Nanobody edits against a Pseudoalteromonas adhesin domain-containing protein

The target was an adhesin domain-containing protein from Pseudoalteromonas: MKKVALVLALSAAAMTAQAEESKTITASFPSNSLAELEVDIAVGKIDLQTYNGDTIEVEILVEPKESDSWFGKPDVSEATLNSNTSGDKLSLEINSDDYELSWQVKVPVNLALDVEVGVGKIDIQDLNNSADLEVGVGKIKIETTTTDFKKVSLDSGVGKTAMSGFGNVETSEKSMVGSTTDYRGQGQYSIDAEVGVGNIRLRRD

Starting nanobody and first template, numbered sequentially: QVQLVESGGGLVQPGRSLRLSCAASGYKHPLYYAAWYRQAPGKQRELVASIIVDDSTNYADSVKGRFTISRDNGKNTVYLQMNSLKPEDTAVYYCNVLSDRYWGQGTQVTVSS

The predicted pose of the binder on its target:
Amino acid sequence: MKKVALVLALSAAAMTAQAEESKTITASFPSNSLAELEVDIAVGKIDLQTYNGDTIEVEILVEPKESDSWFGKPDVSEATLNSNTSGDKLSLEINSDDYELSWQVKVPVNLALDVEVGVGKIDIQDLNNSADLEVGVGKIKIETTTTDFKKVSLDSGVGKTAMSGFGNVETSEKSMVGSTTDYRGQGQYSIDAEVGVGNIRLRRD
Amino acid sequence: QVQLVESGGGLVQPGRSLRLSCAASGYKHPLYYAAWYRQAPGKQRELVASIIVDDSTNYADSVKGRFTISRDNGKNTVYLQMNSLKPEDTAVYYCNVLSDRYWGQGTQVTVSS
Repeated sequence: MKKVALVLALSAAAMTAQAEESKTITASFPSNSLAELEVDIAVGKIDLQTYNGDTIEVEILVEPKESDSWFGKPDVSEATLNSNTSGDKLSLEINSDDYELSWQVKVPVNLALDVEVGVGKIDIQDLNNSADLEVGVGKIKIETTTTDFKKVSLDSGVGKTAMSGFGNVETSEKSMVGSTTDYRGQGQYSIDAEVGVGNIRLRRD
Repeated sequence: QVQLVESGGGLVQPGRSLRLSCAASGYKHPLYYAAWYRQAPGKQRELVASIIVDDSTNYADSVKGRFTISRDNGKNTVYLQMNSLKPEDTAVYYCNVLSDRYWGQGTQVTVSS
């Protein structure tokens, strides 16, 4: 029985498995036939930046969630990015809910966004299109250089909502602990952002 | 496609109990935030009870001590146990998941002699 000989047999496969406390997935998608990007994340965060370009660029750091069971510990090497195109919508998600994810996304400005996060946060840097955003527990933060929107609706079941850099914003306490912010303007695009527990902020720079 | 279906409403006498259920189908995540609202005739919809991820609960003052919200994430179902019902509790009761996004069709609760 040779534990030392097993080191050489493990160095290719076992170093990959044992060295992989995290995994980085990268992907690039042409956007020329698309009008919408949809992302679904069970646990984690997404940092999304809009830009003038014609590809969707995705980088995902995959980390295991904690598990009490030796057999229940997720293997990050098995994480894969599932993509599906239906009509003009690209839908992206990781193949399992057992990971903690950190997404970095560059998306062309001509795409509307539909982003769902179960636990964590959505951070959008320079929103220039319509967005439909949900977080179960956590935060939504939106920054924009867009001068106006057609409609903005921010709603938190427990927590705060705020919209700054625009005139005539209506923010009210909803029930005892929640918040709603509503705005109508002269722009082209609409934002609908909702958090079950947590905060939403939209700011014009 | 998320659908919420409420059940368990009805006509009851004051002092009696009802249990409302709301089954959520098509929702991909656990019910991290769930709530019951109600709307009496001629009044605005108001929060009755909510429950969040750590099982913390929140209740309207008018129902505190009489109503209990609970959930079963294994069945994607939220419940409202309503004890010691009063005529003032008469309303349509709505299930809500994820803040203002998903709502059920409502179930009528009528408390009268």

All structures and outcomes were computed, and none was confirmed by experiment.

Round 1 made Y102H in CDR3, and predicted binding was reduced. The tyrosine had rested against the target's E134 and hydrogen-bonded to it, whereas the variant could not be placed reliably. The shorter histidine may have been unable to reach that carboxylate.

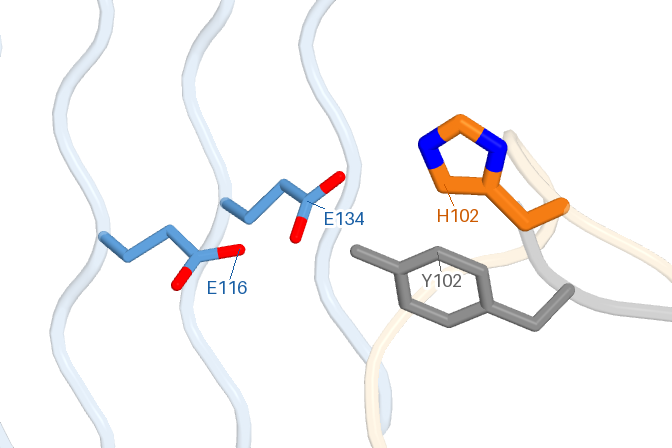
Y102H with target E116 and E134, showing the old side chain in gray, the new one in orange and target residues in blue. Each close-up shows one of several predicted models, with close polar atoms joined by dashes; the text follows the consensus of the predictions, so the two can differ.

In round 2, N58K in CDR2 left predicted binding unchanged. The asparagine had grazed the target's V177, and the lysine grazed M176 instead, so the position stayed peripheral. Binder R101 gained a hydrogen bond to the backbone of target D192, but the edit was not kept.

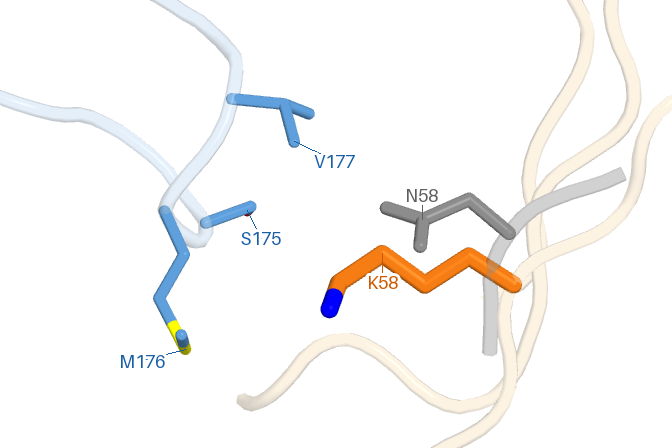
N58K with target S175, M176 and V177.

Round 3 combined Y33S in CDR1 with V53A in CDR2, for a large predicted loss. Y33 had covered the target's G157, V158, G196 and V197, and V53 had leaned on its V137. No dependable complex emerged. Shrinking both side chains plausibly left these nonpolar loops uncovered.

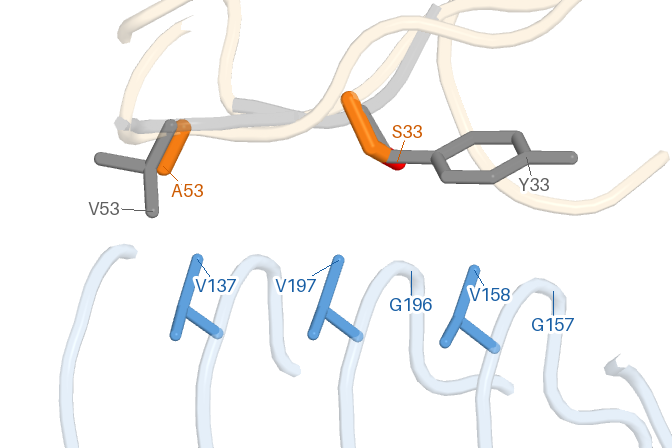
Y33S and V53A overlaid on the earlier pose, with target V137, G157, V158, G196 and V197.

With S99A in CDR3, round 4 improved predicted binding and supplied a new template. The serine had hydrogen-bonded to the target's D155, K174 and G157 backbone, while the alanine simply sat against D155 and S156. Those bonds may not have repaid the cost of stripping water from the hydroxyl.

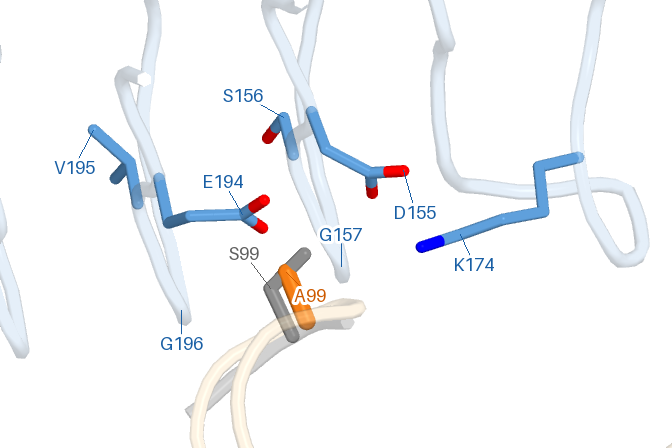
S99A with target D155, S156, G157, K174 and E194 to G196.

Round 5 brought K28M in CDR1, I52R in CDR2, and L98I and A99G in CDR3, which together were predicted to impair binding severely. K28 had formed a salt bridge with target D40, I52 had touched V197, L98 had met E134 and V195, and A99 had lain against D155 and S156. The variant's placement was uncertain. Losing a charge pair or putting arginine against a valine could each have been costly.

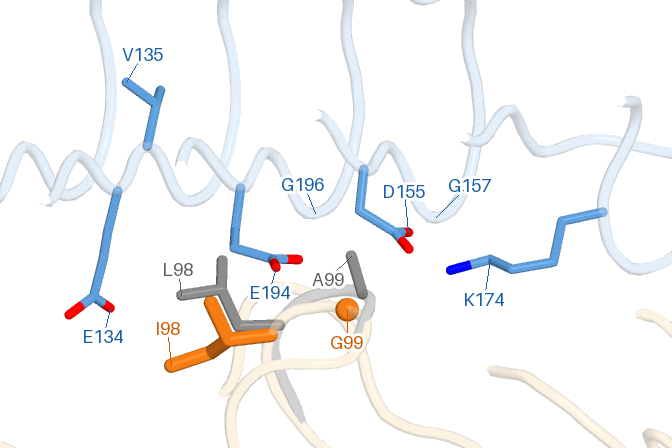
L98I and A99G overlaid on the earlier pose, with target residues including E134, D155 and E194.

Round 6 applied N58K to the A99 template and gave a predicted loss. The asparagine had only skimmed the target's S175, M176 and V177, while the lysine settled against M176. Binder D100 also no longer sat close to the like-charged E194 of the target. Neither change explained the loss.

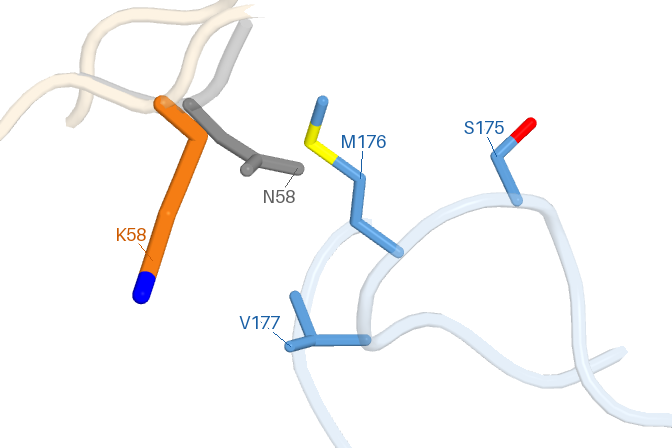
N58K beside target S175, M176 and V177.

K28Y and N58F, in round 7, were expected to reduce affinity sharply. The pair removed the lysine that paired with target D40 and put a ring at the lightly engaged position near S175 to V177. With no reliable pose, the lost charge could not be separated from the added bulk as a cause.

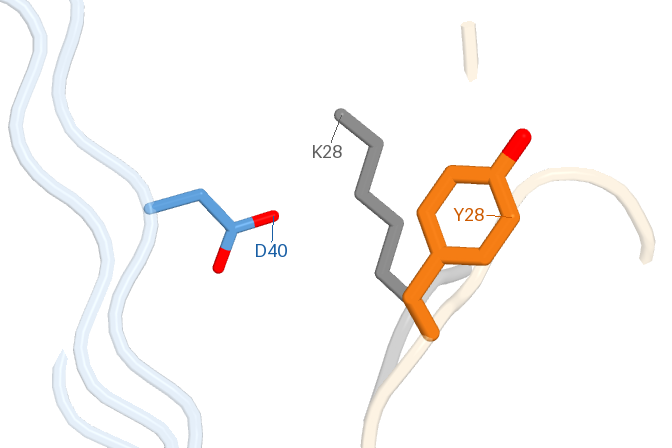
K28Y overlaid on the earlier pose, with target D40.

Round 8 introduced A99Y and R101Y, and predicted binding was greatly reduced. R101 had formed salt bridges with the target's D132, E134 and D192 and hydrogen bonds to the L133 and D192 backbone. Tyrosine could not offer that acidic patch a positive charge, and a ring replacing A99 may have crowded target D155 and S156. The modelled binding mode was unreliable.

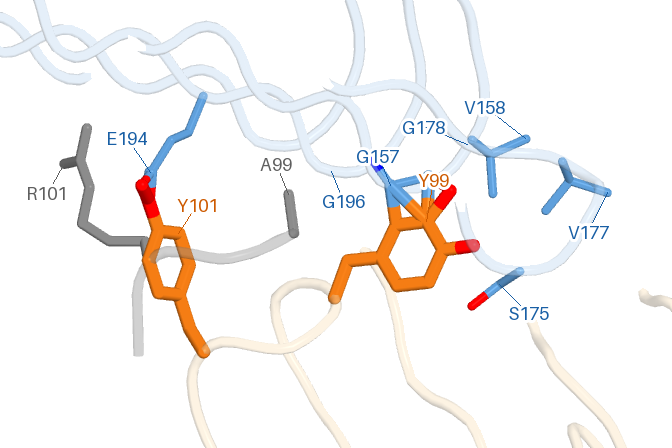
A99Y and R101Y with target residues including G157, V158, S175 and E194.

Round 9 joined V53I, N58K, D100P and R101K for a large predicted gain, and all were carried forward. The pose shifted. D100 had sat near the target's acidic D155 and E194, whereas P100 lay against E116, plausibly relieving repulsion. K101 gave up the arginine's salt bridges for one with target E194, and its backbone hydrogen-bonded to E134. K58 now rested on target V158, and position 53 traded V137 for a faint contact with V119.

CDR1 moved too. K28 lost its salt bridge with target D40, H29 left G118 and hydrogen-bonded to D97, Y32 exchanged G136 for A42, and Y33 picked up G136. No single edit could be credited from this round.

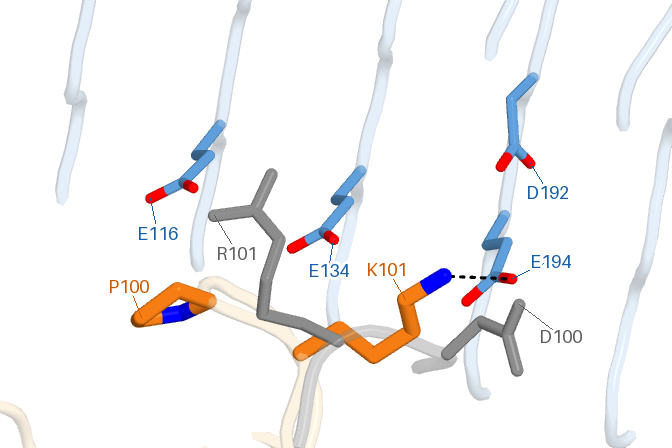
R101K and D100P, with the old binder overlaid on the new pose, beside target E116, E134, D192 and E194.

In round 10, I52T was predicted to impair binding strongly. The isoleucine had spanned the target's V137 and V197, and the variant found no convincing pose. A smaller, more polar side chain may have held those valines too loosely, at least with the CDR3 of this template.

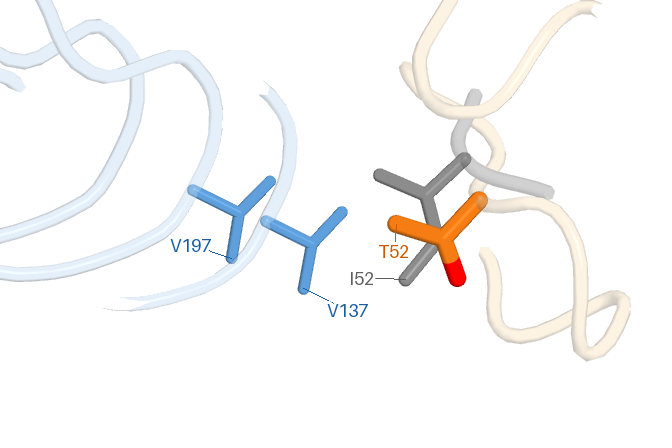
I52T with target V137 and V197.

Round 11 reverted position 53 with I53V, and predicted binding was reduced. Both side chains only brushed the target's V119, so the contacts did not account for the difference. The reversion did show that isoleucine was preferred to valine in this template.

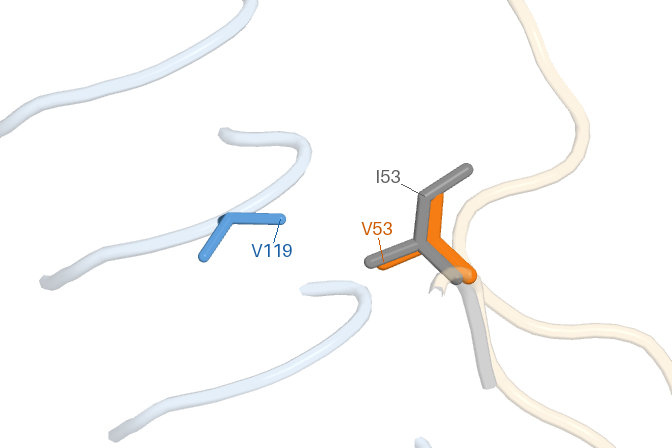
I53V with target V119.

A large predicted loss followed D54E in CDR2 in round 12. Neither acid made lasting contact with the target, so the interface offered no explanation. Aspartate often supports a turn by bonding to nearby backbone, and the longer glutamate may have disturbed the loop.

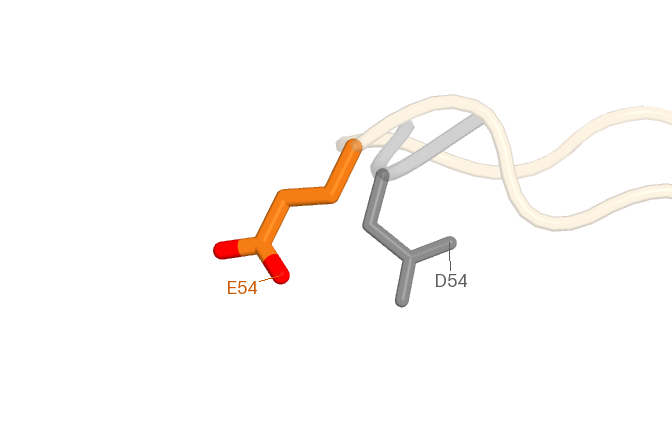
D54E, with no target residue near enough to be drawn.

Round 13 paired I52T with A99P, improved predicted binding and became the template. T52 kept the contacts with target V137 and V197. A99 had made a backbone hydrogen bond to target E134, while P99 fitted against E116 and G118, and binder H29 lost its bond to D97. Since I52T alone had been a large predicted loss, the gain appeared to depend on the proline, though A99P was not tested alone. Adjacent prolines may have stiffened CDR3 enough to accommodate the threonine.

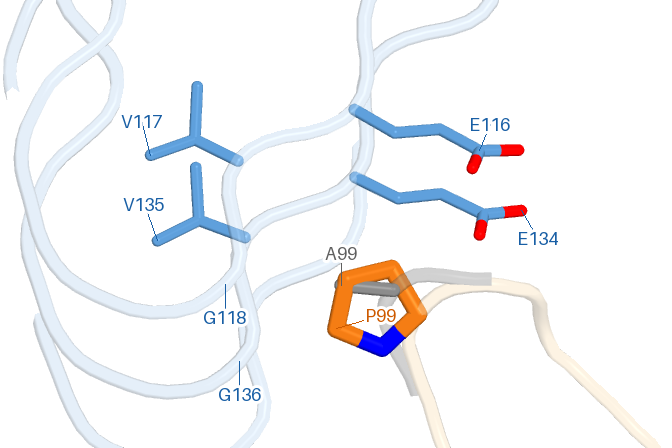
A99P with target E116 to G118 and E134 to G136.

Round 14 made Y33F, T52S, Y59F and P99S, which were expected to reduce affinity greatly. Y33 had lain over the target's G136, G196 and V197, T52 against V137 and V197, and P99 against E116 and G118, while Y59 in CDR2 had no persistent contact. The variant could not be placed with confidence. The serines probably cost nonpolar contact and loop rigidity, but no edit was isolated.

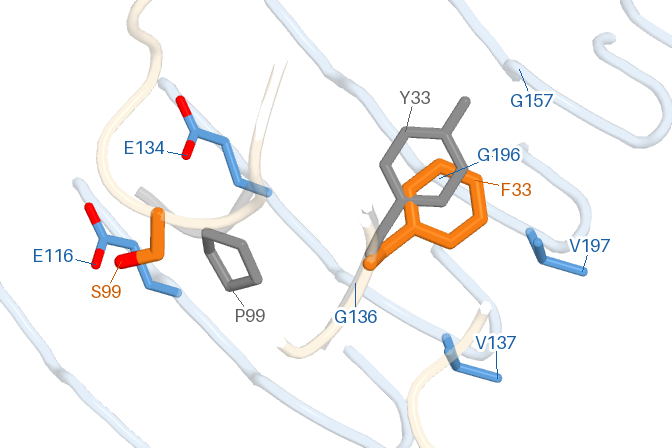
P99S and Y33F overlaid on the earlier pose, with target residues including E116, G136, G196 and V197.

Predicted binding was unchanged by H29R and T52V in round 15, and the template stayed. H29 had grazed target D40, and the arginine reached I41, A42 and D97 as well, all lightly. V52 met the same target valines as the similarly shaped threonine, suggesting that the hydroxyl was dispensable.

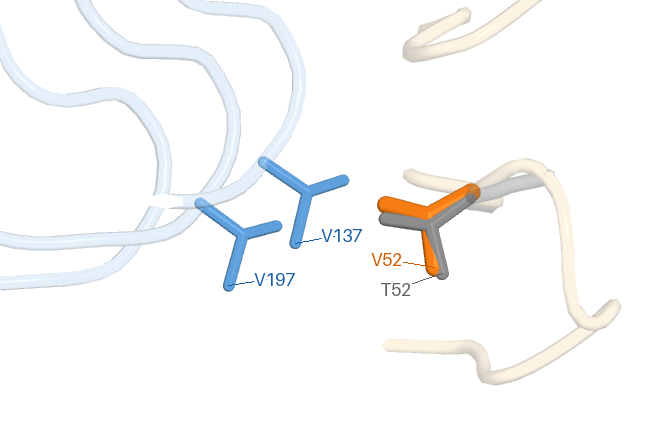
T52V with target V137 and V197.

Round 16 combined Y33F with L98P and brought a large predicted loss, with no trustworthy pose. Y33 had covered the target's G136, G196 and V197, and L98 had pressed against E194 and V195. A further proline may have distorted CDR3 while removing the leucine's contacts. The missing tyrosine hydroxyl might also have mattered, but Y33F was never tried alone.

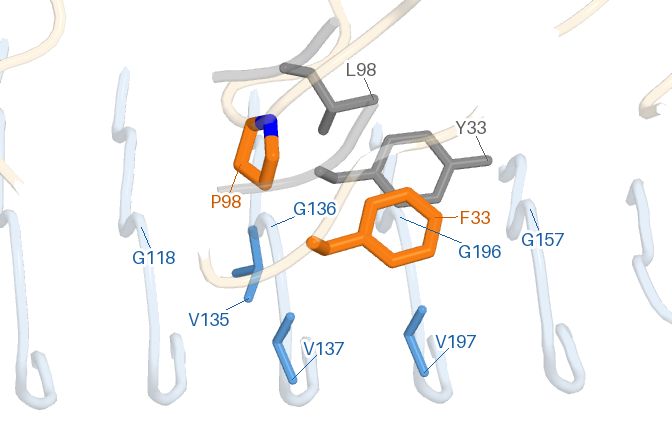
Y33F and L98P with target residues including G136, V137, G196 and V197.

In round 17, Y32A, K58M, P99K and K101D greatly reduced predicted binding. Y32 had covered the target's A42, G118 and V119, K58 had rested on V158, P99 had met E116 and G118, and K101 had paired with E194. No reliable complex was modelled. An acid facing E194 and the loss of the Y32 ring were both plausible causes.

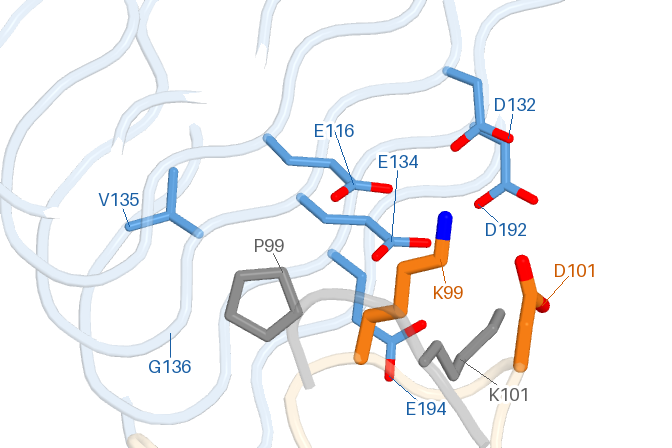
P99K and K101D overlaid on the earlier pose, with target residues including E116, E134, D192 and E194.

The best design was the round 13 template, which carried I52T, V53I, N58K, S99P, D100P and R101K. It had a confidently modelled interface and a large predicted gain over the start.

Final sequence: QVQLVESGGGLVQPGRSLRLSCAASGYKHPLYYAAWYRQAPGKQRELVASITIDDSTKYADSVKGRFTISRDNGKNTVYLQMNSLKPEDTAVYYCNVLPPKYWGQGTQVTVSS

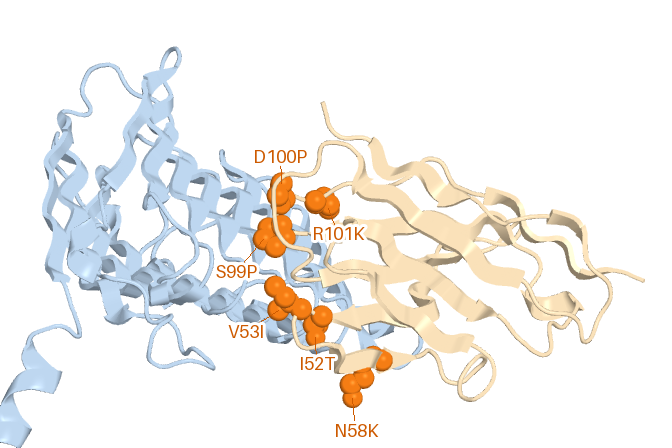
The final complex, with the target in pale blue, the binder in pale orange and side chains that differ from the start as orange spheres.

The predictions favored a binder that covered the target's glycine- and valine-rich loops. Tyrosines did much of this, Y32 over target A42, G118 and V119, and Y33 over G136, G196 and V197. Position 52 suited a branched side chain against target V137 and V197, with threonine tolerated only once P99 was present, and position 53 preferred isoleucine to valine. At the edge, K58 met target V158, though lysine appeared in a predicted gain only with the shifted pose, and framework L47 and D61 met target S175 and M176.

Along the target's acidic strands, the predictions favored L98 against E194 and V195, compact nonpolar residues at 99 and 100 (both proline in the best design), and a positive charge at 101 to pair with E194. They disfavored the single edits D54E and, on the starting design, Y102H. With less certainty, because these edits came in groups, they argued against replacing either CDR1 tyrosine, placing a large residue at 99 or proline at 98, and removing or reversing the charge at 101.